Client: The target is a DUF4258 domain-containing protein from unclassified Ignavibacteria: MKPIRLSLHAQSYLIKRGFSFAEVESAIRNCEWHLTDQGRYDCRKNFTFEKMWNGVHYSTKQVRPIFVKEENEIVVITVYTYFF

The starting nanobody, numbered sequentially along its chain: QVQLQESGGGLVMTGGSLRLSCAVSGRISSSYVIAWFRQAPGKEREFVSGMIWETGISYSADSVKDRFTISRDKTKNTVYLQMNSLKPEDTAVYYCAAINMYSNSGPSDASNADYWGQGTQVTVSS

Folding the sequences together gives this model.
Amino acid sequence: MKPIRLSLHAQSYLIKRGFSFAEVESAIRNCEWHLTDQGRYDCRKNFTFEKMWNGVHYSTKQVRPIFVKEENEIVVITVYTYFF
Amino acid sequence: QVQLQESGGGLVMTGGSLRLSCAVSGRISSSYVIAWFRQAPGKEREFVSGMIWETGISYSADSVKDRFTISRDKTKNTVYLQMNSLKPEDTAVYYCAAINMYSNSGPSDASNADYWGQGTQVTVSS
């Protein structure tokens, strides 16, 4: 099982977009991968949220990492989040 | 166990500057964000600015991003908030907090903080 690493670019969105390392890892390890462009994959996982985000209450957060497979690791390039 | 101690608050005129310090004592893991929150009278505690302790990558709320800068000195185990061009609406108690970014899904959310300082008052007079 390859280790998963957040790139510095993905880390730069962690506070703004409100995802955690554990959520990214859970999405990549437990959800179906889709090819989005040459050499890059995504997946999506919904998490129970039930709290405030930017002044609005949402019940669900979806975490969508964009990642590549490297020889010895999975590198997360960026992460998108969606609240509903 | 981690302890956070804020300092640097005070009274300042509109347009002035202050630098807040958050001294971190105890062992803090590389998985933490150190963040500043503020609470004005009668309002909820709101996120101001935060930084991933290990890397120094930071994010500030839109309302302050052009005026406030977060930084750190790892040798002094201290995080700073440089506040410039202060306005009366910046008047609040400023708190520093430590939030575990591995397990917490919103390090800009006050409810996710593991540790809090006791706060430092900033008062901006017109």

Consultant: All structures and binding outcomes here are computational predictions, and none has been measured.

Client: The first candidate is G106P in the binder's CDR3, where the glycine only grazes target G18. How does it fare?

Consultant: It is predicted to weaken binding, so the starting design remains the running best. No reliable pose emerges to explain why. Proline restricts the backbone, which may not suit the loop with its present neighbors.

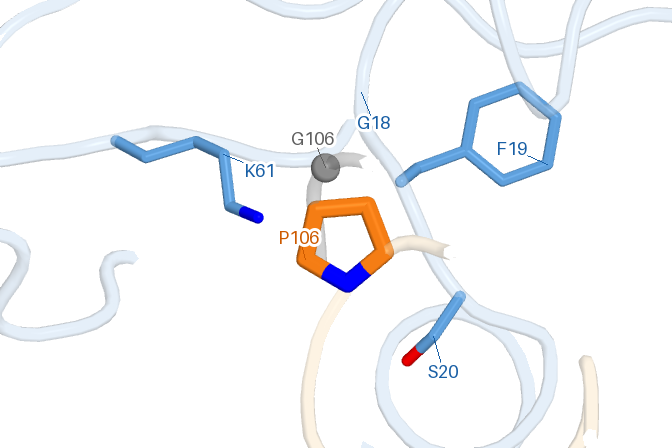
G106P near target G18, F19, S20 and K61, with the old side chain gray, the new one orange and target residues blue. Each close-up shows one of several predicted models, with close polar atoms joined by dashes; the text follows the consensus of the predictions, so the two can differ.

Client: Next door, binder S105 hydrogen-bonds to target K61 through both backbone and side chain. What about S105N?

Consultant: Predicted binding is weaker, and the mutation is dropped. Asparagine can also form hydrogen bonds, perhaps with less suitable geometry, but the modelled complex is too uncertain to tell.

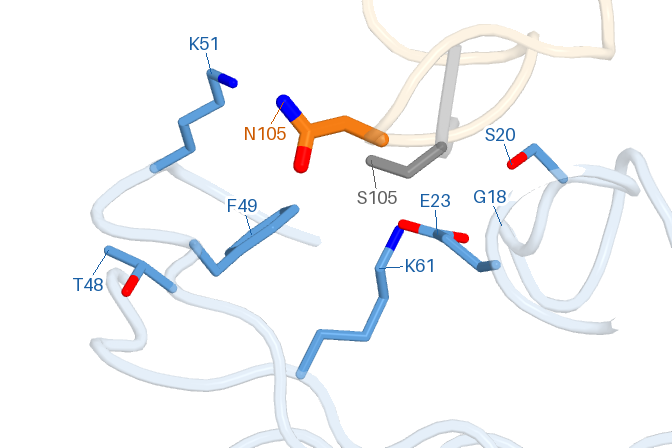
S105N with target S20, E23, K51 and K61.

Client: In CDR2, I52 rests against target Q11. What does I52V do?

Consultant: It is inferior to the starting design by the score. The model finds no convincing placement, so I can only infer that valine, a carbon shorter, reaches the target less well.

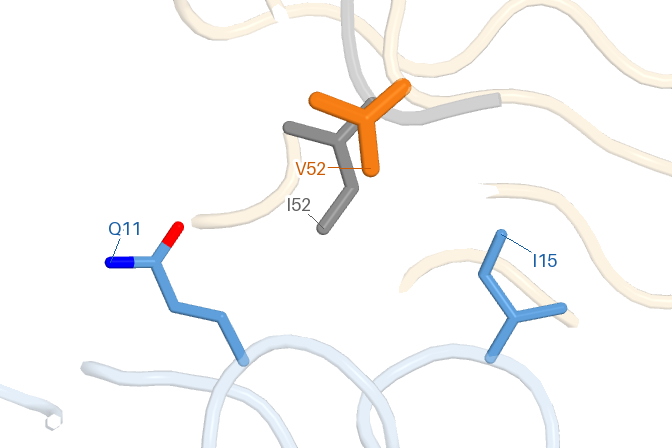
I52V beside target Q11 and I15.

Client: M101 in CDR3 lies against target L14 and F21. How about M101W?

Consultant: That is a predicted gain, and it becomes the running best. Tryptophan keeps both contacts, extends to target L6 and Q11, and forms a backbone hydrogen bond with F21. Its broad ring probably covers this largely hydrophobic patch better. Elsewhere, binder N104 and S108 gain hydrogen bonds to target S20 and I15, and binder D109 forms a salt bridge with target K51. Binder Y102 loses its packing with target A22 and its bond to E25, while binder S105 loses its side-chain bond to K61.

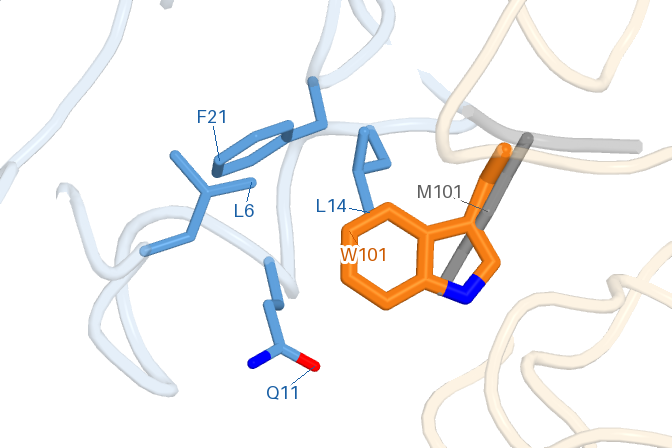
M101W among target L6, Q11, L14 and F21.

Client: Back in CDR2, G50 just brushes target I15. What happens with G50Q?

Consultant: It is expected to reduce affinity sharply and is discarded. No dependable pose results. Possibly there is no room for a long polar side chain so near hydrophobic I15.

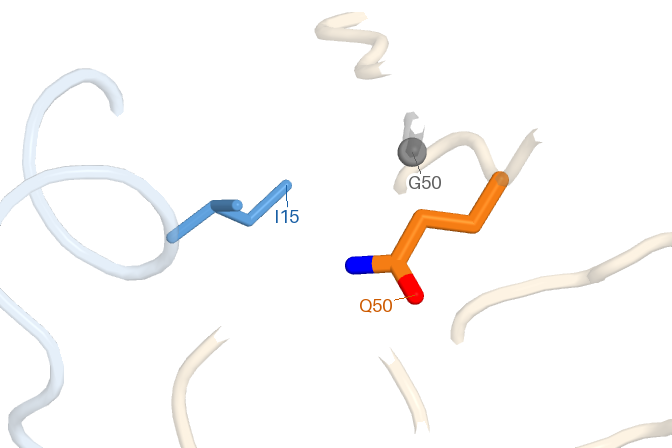
G50Q next to target I15.

Client: And I52L, replacing the isoleucine that leans on target Q11?

Consultant: This candidate is superior by the score, so L52 joins W101 in the running best. Leucine holds on to Q11 and adds target I15. It is the same size as isoleucine but branches farther from the backbone, so together with the valine result, this suggests that reach and shape matter here.

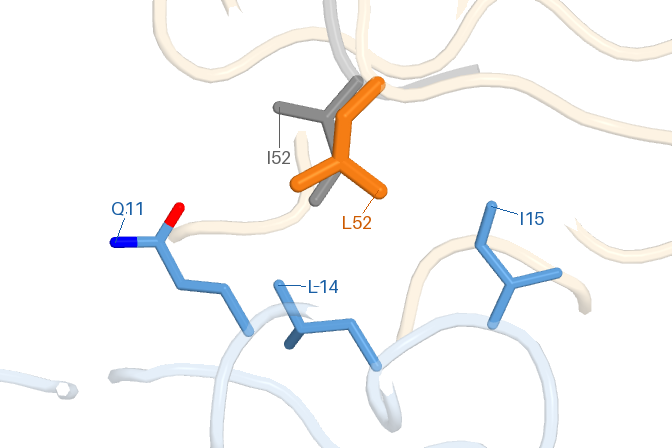
I52L with target Q11, L14 and I15.

Client: Y59, also in CDR2, sits against target I15 and K16. What is the outlook for Y59R?

Consultant: A large predicted loss, so tyrosine stays. Arginine still touches both residues but brings a positive charge close to that of K16. Repulsion is the likely cost, perhaps along with losing an aromatic face against I15.

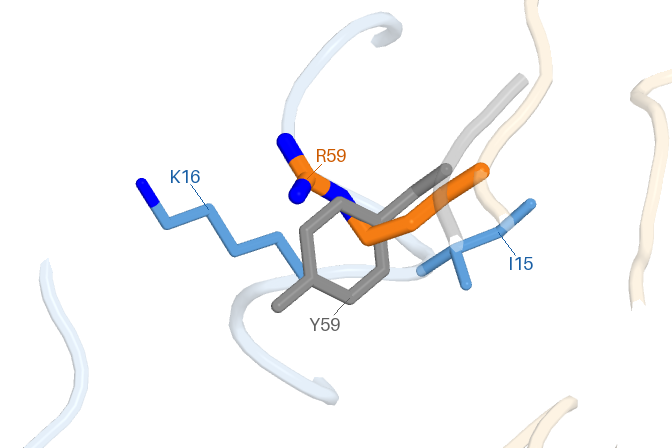
Y59R alongside target I15 and K16.

Client: Now a combination in CDR3: W101L, S103G and N104D. W101 covers target L6, Q11, L14 and F21, S103 skims target S20 and A22, and the backbone of N104 bonds to S20.

Consultant: Predicted binding is much weaker, and none of these is kept. L101 retains the backbone bond to F21 but loses the packing. G103 gains a backbone bond to S20, while D104 only grazes target S20 and E23, and binder Y102 loses its backbone bond with A22. Uncovering the hydrophobic patch plausibly hurts, as might an acid near E23, but this candidate cannot separate the causes.

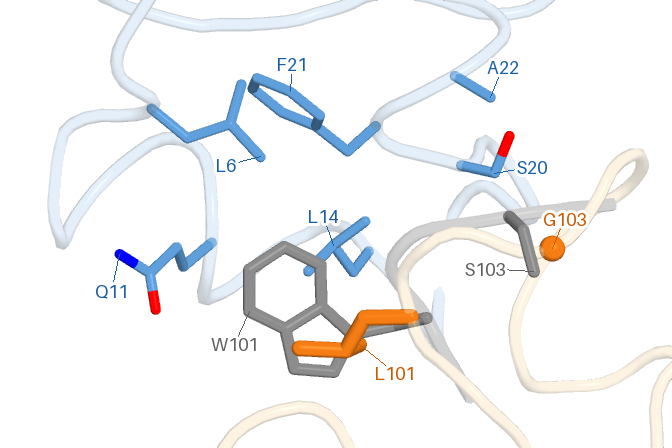
W101L and S103G with target L6, L14, S20, F21 and A22.

Client: Binder S105 now holds target K61 only through its backbone. What does S105Q give?

Consultant: Predicted binding is about unchanged, and the running best keeps serine. Glutamine preserves that bond and adds others to target K51 and the backbone of T48. They may merely offset the cost of ordering a flexible side chain and stripping away its water.

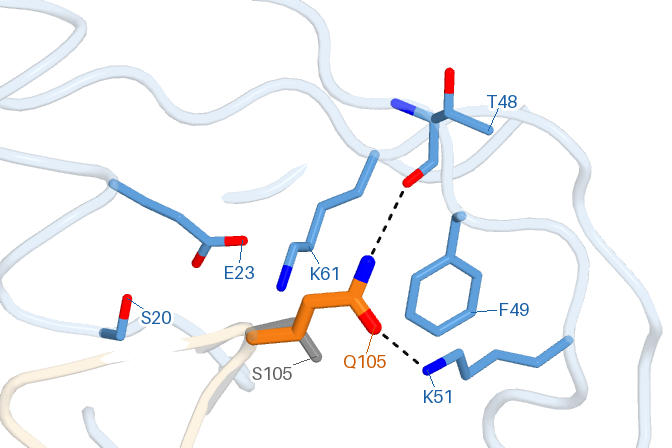
S105Q near target T48, K51 and K61.

Client: What of G106W? The glycine is in light contact with target G18, F19 and S20.

Consultant: It is predicted to weaken binding and is set aside. The ring does settle against target G18, F19 and F49, but binder N104, S105 and S108 lose their hydrogen bonds to S20, K61 and I15, respectively. Accommodating the bulk seems to displace the surrounding loop.

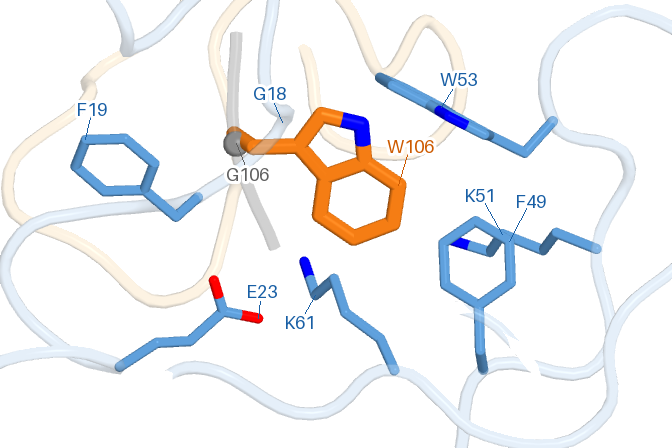
G106W with target G18, F19, F49 and W53.

Client: And S105W, at the serine whose backbone bonds to target K61?

Consultant: That is expected to reduce affinity, so the running best stands. Tryptophan makes no consistent contact with the target, and the K61 bond disappears. A bulky ring appears ill suited to these polar surroundings.

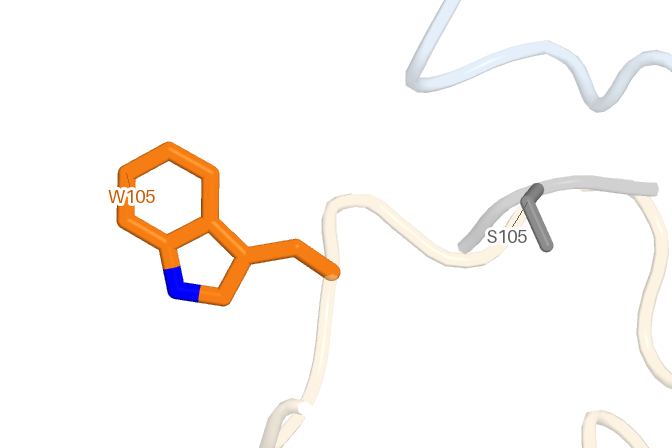
S105W, with the old binder laid onto the new pose and no target residue near enough to draw.

Client: Further along CDR3, S108 touches target I15 and hydrogen-bonds to its backbone. How does S108Q compare?

Consultant: Predicted binding is stronger, and Q108 is carried into the running best. Glutamine keeps both interactions with I15 and also lies against target W53. Its extra length probably lets it reach that ring while still supplying the hydrogen bond.

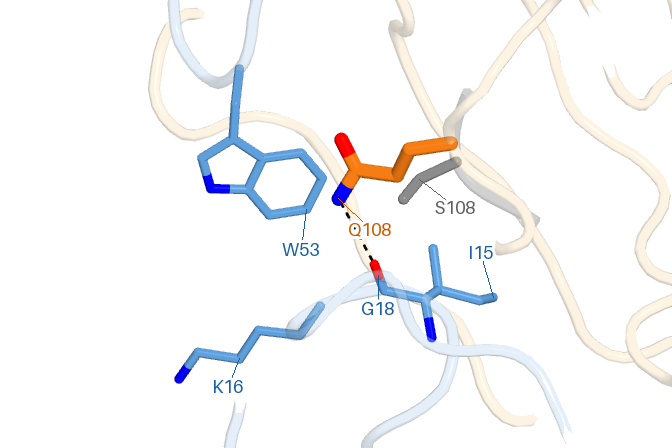
S108Q with target I15 and W53.

Client: Another CDR3 combination is N104S, G106P and P107A. The N104 backbone bonds to target S20, G106 lightly touches target G18, F19, S20, E23 and K61, and P107 presses on target L14 and I15.

Consultant: Together they are expected to enhance affinity, and all three enter the running best. P106 nestles against target G18, F49 and W53, while S104 only skims S20 and A107 only skims I15. Binder L52 gains target L14, binder Y102 gains a backbone bond with F21, and binder S105 bonds to the backbone of G18, though W101 loses Q11.

Client: Yet G106P alone was a predicted loss.

Consultant: In the starting design, yes, where it created consecutive prolines. Removing P107 may let the loop accommodate P106. Other positions have changed since then too, so no single mutation can take the credit.

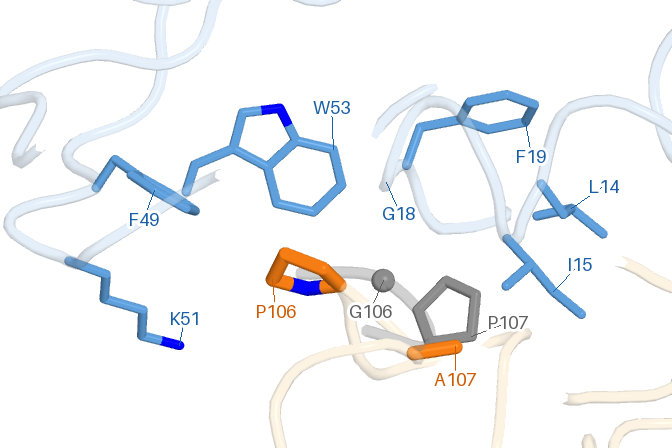
G106P and P107A with target L14, I15, G18, F49 and W53.

Client: What about S103G by itself? That binder serine makes only glancing contact with target S20 and A22.

Consultant: It is far inferior by the score and is not retained. Glycine has the same faint contacts, but elsewhere binder L52 slips off target L14, S105 off S20 and P106 off F49, although W101 regains Q11. Added flexibility may unsettle the loop. It could also have contributed to the predicted loss in the earlier combination containing S103G.

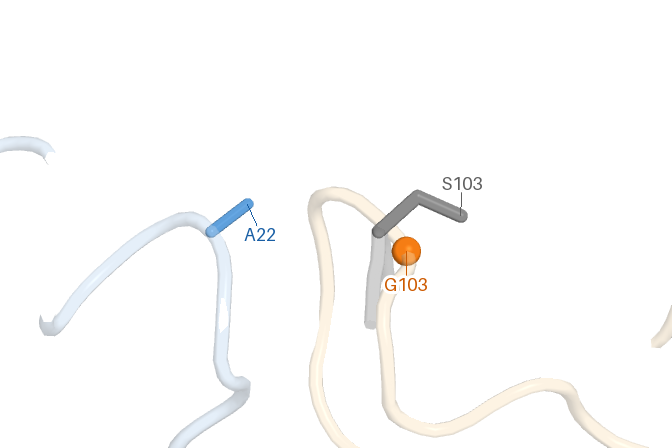
S103G near target A22.

Client: Binder W101 currently covers target L6, L14 and F21. What follows from W101R?

Consultant: It is predicted to weaken binding greatly, so tryptophan remains. Arginine keeps L14 and the backbone bond with F21, but no longer packs against L6 or F21. Binder Y102 and S105 also lose their bonds to the backbones of F21 and G18. A slender, charged side chain is probably a poor cover for this hydrophobic surface.

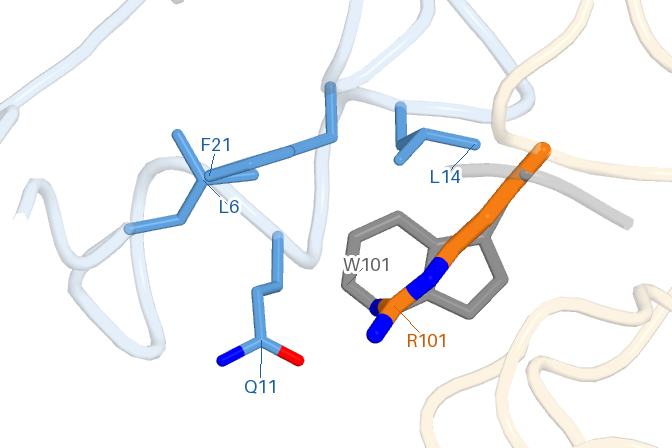
W101R among target L6, Q11, L14 and F21.

Client: And P106L, where the binder's proline meets target G18, F49 and W53?

Consultant: Predicted binding is far weaker, leaving proline in place. Leucine touches the same residues, and binder A107 gains packing with target I15. However, binder S105 loses its contact with target S20 and its bonds to G18 and E23. In this version of the loop, proline's compact, rigid ring seems to position its neighbor in a way leucine cannot.

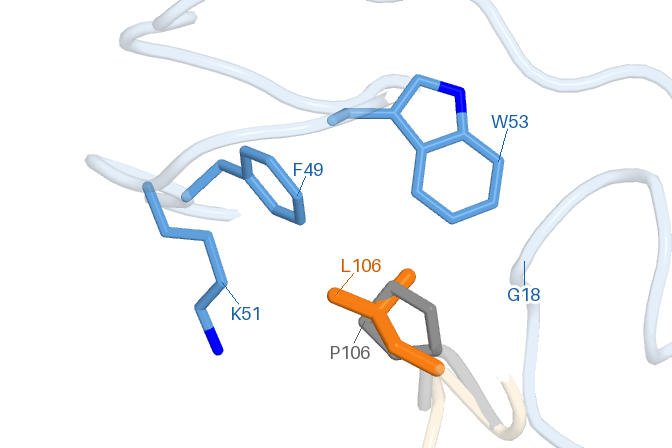
P106L with target G18, F49 and W53.

Client: In CDR2, T55 sits at the fringe of target L8 and Q11. What does T55A change?

Consultant: There is no appreciable predicted gain or loss, and threonine stays. Alanine is just as loosely in touch with both residues, suggesting that this side chain contributes little.

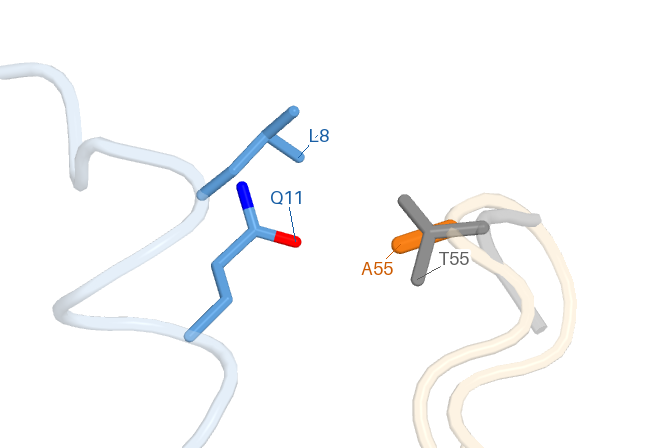
T55A beside target L8 and Q11.

Client: Which design comes out best overall?

Consultant: The one carrying I52L, M101W, N104S, G106P, P107A and S108Q. Its modelled interface is confident, and predicted binding is much stronger than at the start.

Its sequence is: QVQLQESGGGLVMTGGSLRLSCAVSGRISSSYVIAWFRQAPGKEREFVSGMLWETGISYSADSVKDRFTISRDKTKNTVYLQMNSLKPEDTAVYYCAAINWYSSSPAQDASNADYWGQGTQVTVSS

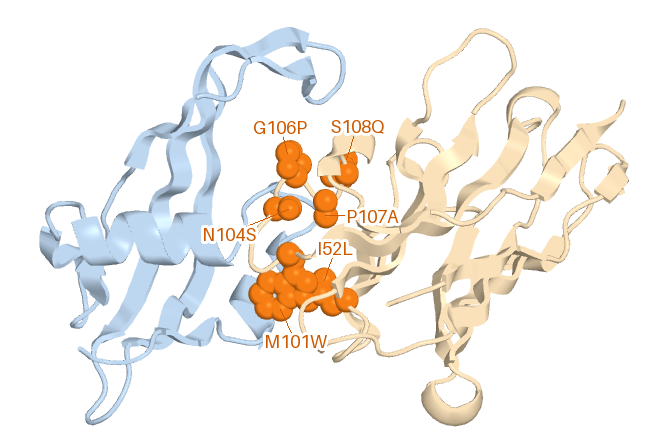
The whole final complex, with the target pale blue, the binder pale orange and side chains that differ from the start as orange spheres.

Client: So what does this target want from a binder?

Consultant: The predictions favor hydrophobic coverage of two neighboring areas. Target L6, L14 and F21 suit a large aromatic at binder position 101. Target I15 is surrounded by binder V33, F47, L52 and Y59, with leucine the best residue tried at 52. Binder I57 adds contact with target Q11 and S12.

They also favor a well-shaped CDR3. Binder W101 and Y102 make backbone bonds with target F21, and Y102 with A22 as well. A small polar serine at 105 bonds to target G18, E23 and K61. Proline at 106 fits against target F49 and W53, though it is favored only in the design that also has S104 and A107. Glutamine at 108 links the backbone of target I15 with W53, and acidic D109 pairs with target K51.

The predictions argue against positive charge at binder 59 or 101, glutamine in place of G50, a shorter side chain at 52, glycine at 103, asparagine or tryptophan at 105, and bulky residues at 106. Throughout, they tend to favor added contacts that leave the loop's hydrogen-bond network largely in place.